Student: The starting design is a 71-residue minibinder against an (S)-ureidoglycine aminohydrolase cupin domain-containing protein from Actinomycetes.

The target, possibly one domain of that protein: MSFAETEAVDSDRIQWPAFVAVPQAKVLSGAPETSTHVLRDTPKAQMGLWRVTPGAFSTDHAGYVEFVHIIGGSGRLVSEHGAVTELRSGSTALLPEGWRGRWEIDATLTKSFTIIRD

The starting binder: GYTIEIILVENDPVYNQFYGDPDEVVVYRLRVTNEDGDTLSDILIVAKAKAQDPEYVRRQARAVVEARLAQ

Backbone model:
């Protein structure tokens, strides 16, 4: 792989790292596990692919914004204010800085993501 | 050739929420530099008990990077 060239990946053709449990303090139901394939990770930004198995868990986007595109699977985002955004293959979402809520995963979900930190 | 920097990640809200339970795993950022000075990045997630063995961590980091470069 060239370090100075295009990095292109197909989510169904990469070697995903072994699944690890979502932090227990964040788990709301089930036993969701995650795996991340990082493309870039700098102090300013993270980019890559991520997948998560069924369950529900909370997140707090303090200090960063997240842009996601759902490659596969299904579930939803539920904000702390009760707003529901259904997620399926092709869904694109922006989770703004300070967003708090939960991910509810129905079928193992794969996303591409960009995170920009303050 | 290339070099691998293994950087312990602490107190990163992204890592704490998406890359595993900090009570169960340790997360390292891997920064790989080739002979031309180009860099790429990856992560390594290791069970907390095994992270106490620095040789294990170095072997796993090389394995992750070699798998990445073989793609």

How do they sit together?

Tutor: Every structure and binding outcome here is computed, not measured. The binder's first helix lays Val14 against target Tyr64 and Ile115, and Phe18 against target Trp50 and Thr59. Its second and third strands meet target Asp41 and gather around target Phe3, in the N-terminal loop. Binder Asp12, Arg29 and Arg68 form salt bridges with target Arg117, Asp41 and Glu7, respectively. This design is our reference until a variant improves on it.

Student: In the binder's third helix, Arg68 pairs with target Glu7. Would arginine 68 to phenylalanine be a gain or a loss for binding?

Tutor: A predicted loss, with no reliable placement on the target. An uncharged ring probably cannot replace the attraction to glutamate.

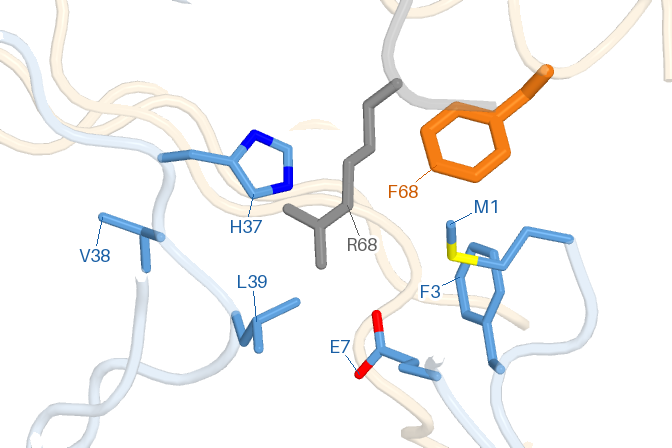
Arginine 68 to phenylalanine, overlaid on the earlier pose near target Glu7 and His37, with the old side chain gray, the new orange and target residues blue. Dashes in these pictures mark polar contacts in a single prediction; some don't hold up in repeat predictions, and the text doesn't count them.

Student: Binder Leu40, on the third strand, rests against target Phe3. Would ordering leucine 40 to arginine give me a better binder?

Tutor: Yes, a better one by prediction, and it becomes the reference. Arginine still lies against target Phe3 and adds a salt bridge to target Glu7, while binder Arg68 gains contact with target His37. Arginine's long stem plausibly does leucine's job while its tip reaches the acid.

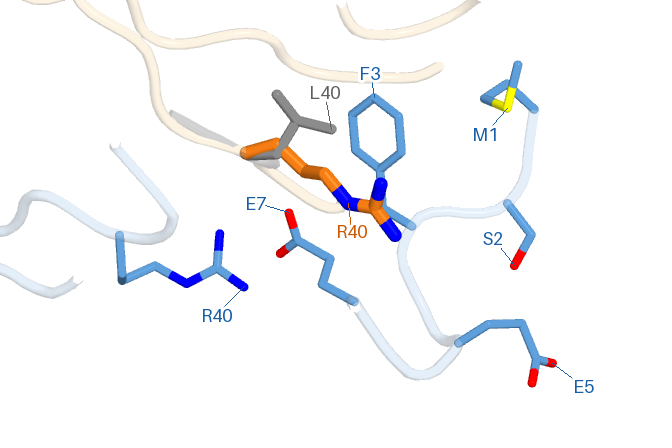
Leucine 40 to arginine, beside target Phe3 and Glu7.

Student: Does valine 14 to tryptophan undermine what the reference does well at target Tyr64 and Ile115?

Tutor: Yes, severely, according to the model, which finds no trustworthy pose. The large ring may crowd a space suited to valine.

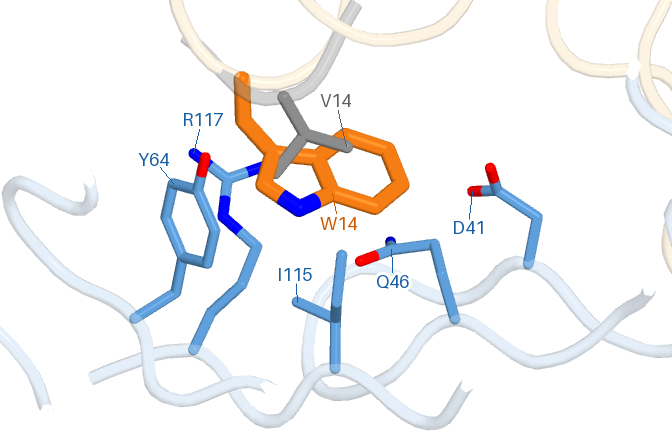
Valine 14 to tryptophan, near target Tyr64 and Ile115.

Student: Binder loop residue Asp21 touches target Pro23 and hydrogen-bonds to the target backbone at Ala21 and Gln24. Binder Ile45, on the third strand, meets target Val20. Are aspartate 21 to isoleucine and isoleucine 45 to valine together a gain or a loss?

Tutor: A large predicted loss, and the binding position becomes uncertain. Removing a hydrogen-bonding side chain or shortening a hydrophobic one could each matter, and this variant cannot separate them.

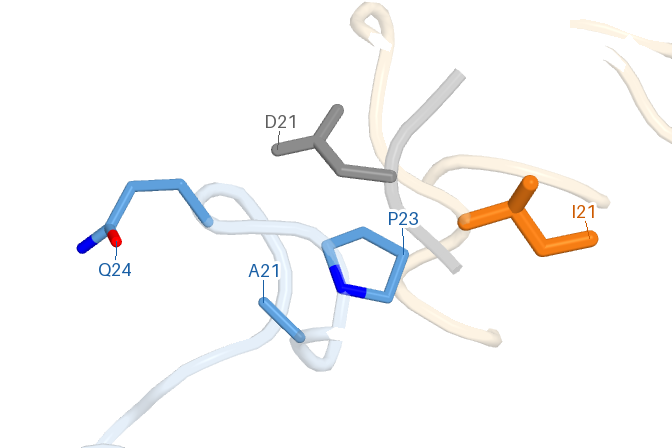
Aspartate 21 to isoleucine, overlaid on the earlier pose near target Ala21, Pro23 and Gln24.

Student: On that strand, binder Asp42 grazes target Val38. Should I order aspartate 42 to asparagine along with isoleucine 45 to threonine, at the contact with target Val20?

Tutor: No, expect a worse binder. Binder Asn42 has no lasting contact and Thr45 only brushes target Val20, though binder Pro13 gains contact with target Tyr64. Reduced hydrophobic packing is a plausible cause, but either edit could contribute.

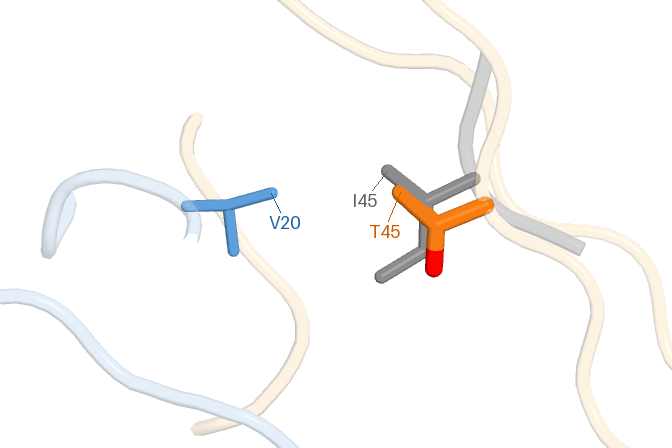
Isoleucine 45 to threonine, beside target Val20.

Student: Binder Asn34, on the second strand, touches target Phe3 and hydrogen-bonds to the backbone of target Met1. Does asparagine 34 to aspartate undermine that?

Tutor: No, it builds on it, with a large predicted gain, and joins the reference. Aspartate stays against target Phe3 and now bonds to that residue's backbone, while binder Arg40 reaches the backbone of target Ser2. A carboxylate accepts hydrogen bonds well, which may help secure the target's N-terminal loop.

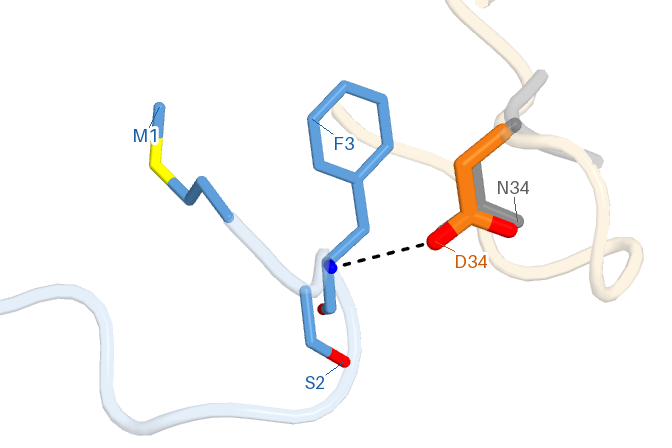
Asparagine 34 to aspartate, beside target Met1, Ser2 and Phe3.

Student: In the first helix, binder Gln17 hydrogen-bonds to target Lys26, Tyr64 and the Asp60 backbone, and touches target Thr59. Binder Val27, on the second strand, has no regular target contact. Would glutamine 17 to asparagine with valine 27 to glycine be a gain or a loss?

Tutor: A computed gain, so both carry forward. The shorter amide keeps those hydrogen bonds, and the glycine has no lasting contact. Binder Arg29 adds bonds to the target backbone at Asp41 and Thr42, and binder Tyr15 settles against target Asp41, while binder Phe18 loses its backbone bonds to target Thr34 and Trp50. The binder may seat itself differently, but neither edit can take sole credit.

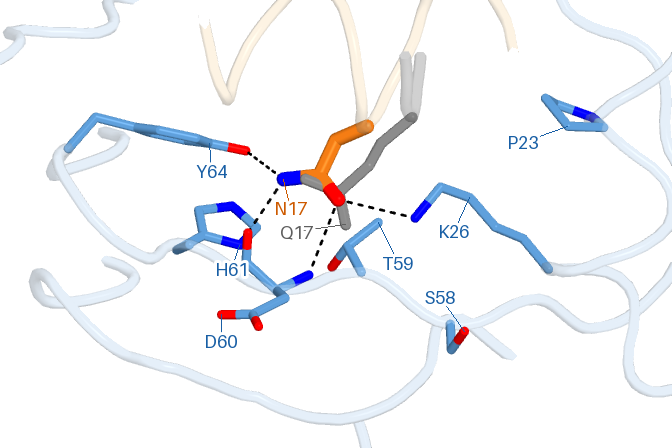
Glutamine 17 to asparagine, among target Lys26, Thr59, Asp60 and Tyr64.

Student: Binder Lys50, in the second helix, makes no persistent target contact. Would ordering lysine 50 to aspartate get me a better binder?

Tutor: No, a roughly equivalent one in the model, so the reference keeps lysine. Aspartate also stays clear of the target, which probably explains why reversing the charge matters little.

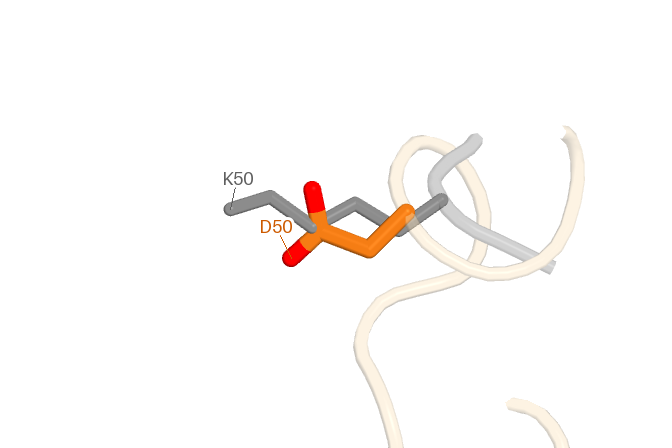
Lysine 50 to aspartate, with no target residue close enough to draw.

Student: Binder Asp12, in a loop, pairs with target Arg117, and binder Arg29, on the second strand, with target Asp41. Do aspartate 12 to asparagine and arginine 29 to glutamate undermine the reference?

Tutor: Yes, predicted binding is far worse, with no dependable pose. Both salt bridges presumably go, though the pair cannot tell us each edit's share.

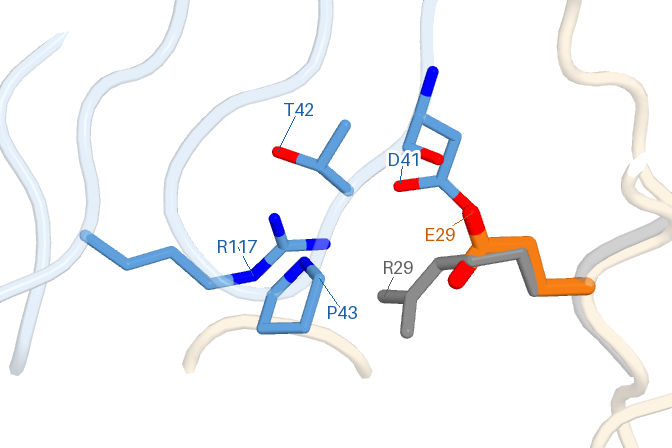
Arginine 29 to glutamate, overlaid on the earlier pose near target Asp41 and Arg117.

Student: Binder Val14 still sits against target Tyr64 and Ile115. On the current reference, is valine 14 to tryptophan a gain or a loss?

Tutor: A predicted loss. Tryptophan touches target Gln46, Tyr64 and Arg117 but leaves Ile115. Binder Asn17 and Phe18 both come off target Thr59, and Phe18 instead meets target Thr36, Phe113 and Ile115. The bulk seems to displace the helix, so new contacts need not mean a better fit.

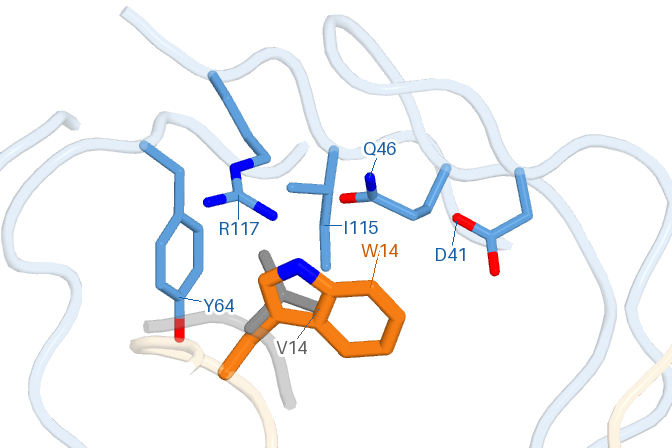
Valine 14 to tryptophan, among target Gln46, Tyr64, Ile115 and Arg117.

Student: Binder Tyr2, on the first strand, skims target Phe3, whose backbone bonds to binder Asp34. Would tyrosine 2 to phenylalanine with aspartate 34 to tyrosine be a better binder to order?

Tutor: No, it is predicted to be far worse. Neither new residue holds a target contact, and binder Val32, Asp38 and Arg40 all lose target Phe3. Losing the aspartate may release that loop, although the edits are not separated here.

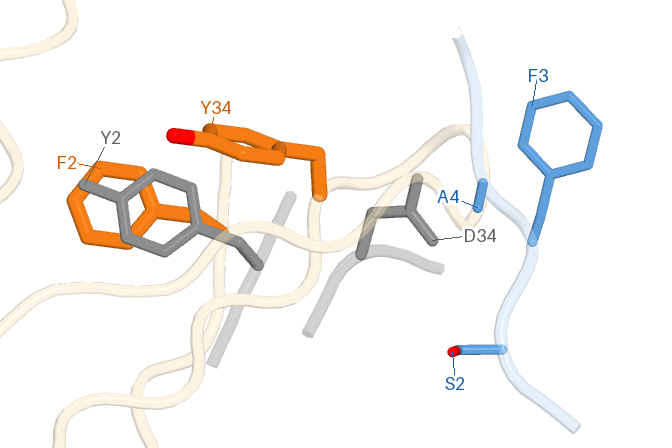
Aspartate 34 to tyrosine and tyrosine 2 to phenylalanine, with target Ser2, Phe3 and Ala4.

Student: Binder Ser41, on the third strand, nestles against target Arg40 and Asp41, bonding to the latter's backbone. Does serine 41 to glutamate undermine that fit?

Tutor: Yes, badly, in the prediction, and no convincing pose emerges. Glutamate is probably too long for this close approach, and it brings negative charge toward target Asp41.

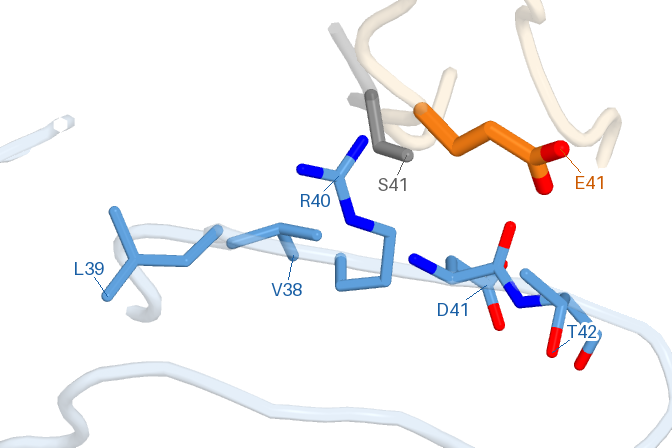
Serine 41 to glutamate, overlaid on the earlier pose near target Arg40 and Asp41.

Student: Binder Arg29 lies along target Asp41, Thr42 and Pro43, with its salt bridge and backbone bonds. Is arginine 29 to leucine a gain or a loss?

Tutor: A loss, as modelled. Leucine keeps only packing against target Asp41, and binder Tyr15 loses its packing there. Some contacts appear elsewhere, but apparently cannot replace arginine's polar interactions.

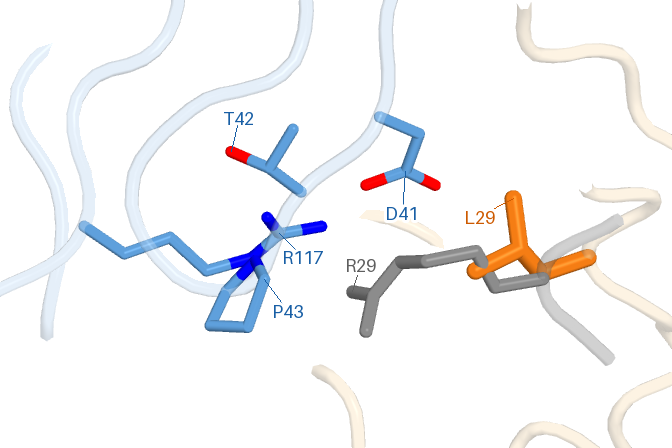
Arginine 29 to leucine, beside target Asp41, Thr42 and Pro43.

Student: Would ordering aspartate 12 to serine, at the salt bridge with target Arg117, improve my binder?

Tutor: No, expect a far worse one, with no secure placement. Serine is short and neutral, so this single edit suggests the charge pairing matters.

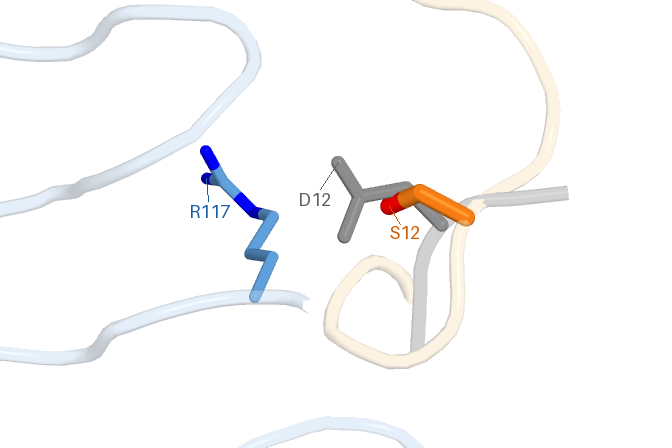
Aspartate 12 to serine, near target Arg117.

Student: Binder Pro13, in the first helix, leans on target Tyr64. Does proline 13 to isoleucine undermine the reference?

Tutor: Yes, by a large predicted margin. Isoleucine still touches target Tyr64, but binder Tyr15 loses packing against target Asp41, and binder Arg29 leaves target Thr42. The local contact doesn't explain this; proline's rigidity may help position the helix.

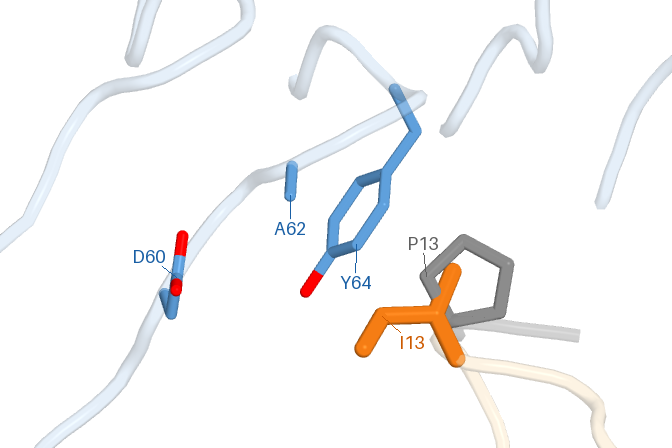
Proline 13 to isoleucine, near target Asp60, Ala62 and Tyr64.

Student: And arginine 29 to glutamate alone, at the salt bridge with target Asp41: gain or loss?

Tutor: A large computed loss, leaving the pose unresolved. Leucine only removes the attraction, whereas glutamate probably repels target Asp41. Nearby target Arg117 evidently does not compensate.

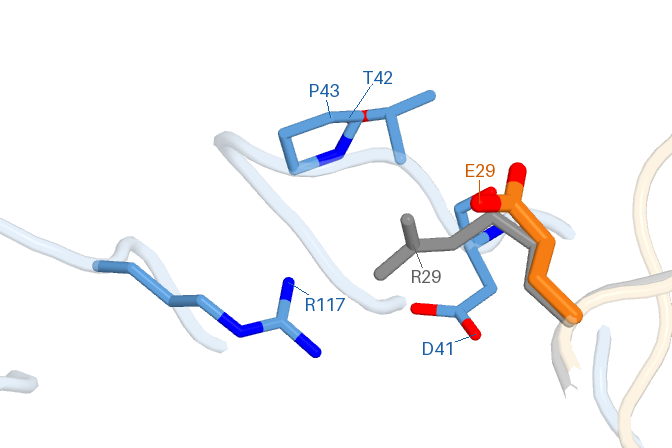
Arginine 29 to glutamate, overlaid on the earlier pose beside target Asp41, Thr42, Pro43 and Arg117.

Student: Binder Arg40 touches target Phe3 and pairs with target Glu7. Would I get a better binder by ordering the reversal, arginine 40 to leucine?

Tutor: No, a worse one by prediction. Leucine retains target Phe3 but loses the salt bridge, and binder Arg68 loses a hydrogen bond to target His37. Both directions of this edit suggest that positive charge helps here.

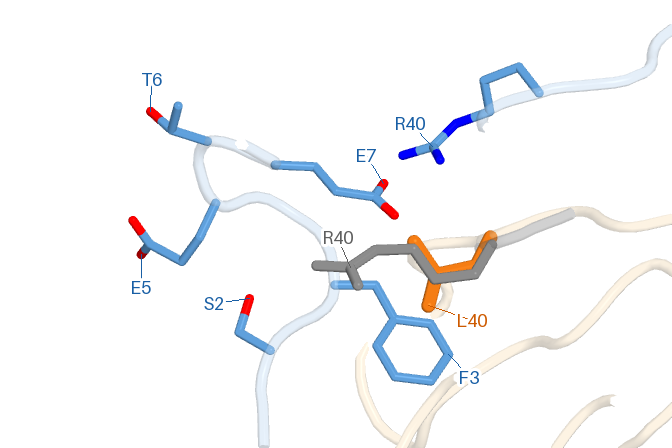
Arginine 40 to leucine, beside target Phe3 and Glu7.

Student: Does proline 13 to leucine undermine what the reference does at target Tyr64?

Tutor: Yes, modelled binding falls sharply. Leucine leaves target Tyr64 and only grazes target Asp41 and Arg117. Hydrogen bonds vanish between binder Tyr15 and target Asp41, and between binder Asn17 and target Lys26. As with isoleucine, a bigger hydrophobic group seems no substitute for proline's shape.

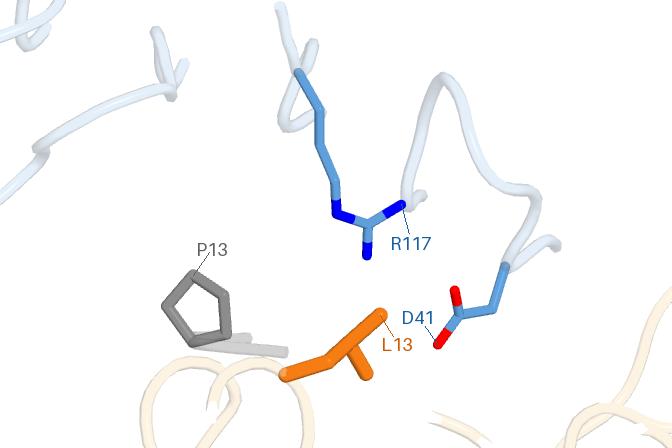
Proline 13 to leucine near target Asp41 and Arg117, with the old binder overlaid on the new pose.

Student: Which design comes out best?

Tutor: The one carrying leucine 40 to arginine, asparagine 34 to aspartate, glutamine 17 to asparagine and valine 27 to glycine. It is predicted to bind far better than the start, with a confidently modelled interface.

Its sequence: GYTIEIILVENDPVYNNFYGDPDEVVGYRLRVTDEDGDTRSDILIVAKAKAQDPEYVRRQARAVVEARLAQ

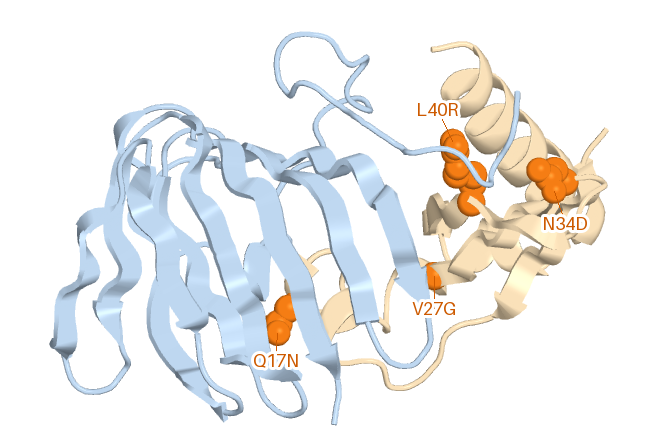
The final complex, with the target pale blue, the binder pale orange and side chains that differ from the start as orange spheres.

Student: So what does this target want from a binder?

Tutor: The predictions favor a hold on the target's N-terminal loop that combines packing around Phe3 with polar bonds. On the binder, that means aspartate at 34 for the loop's backbone and arginines at 40 and 68 for target Glu7. They also favor binder Asp12 opposite target Arg117, and binder Arg29 and a small Ser41 beside target Asp41.

In the binder's first helix, they favor compact Pro13 and Val14 against target Tyr64. Binder Asn17 is supported only together with Gly27, while binder Tyr15, Phe18 and Tyr19 supply contacts that no edit probes. The predictions argue against removing or reversing the paired charges, enlarging binder positions 13, 14 or 41, and the paired edits that replace binder Ile45 at target Val20.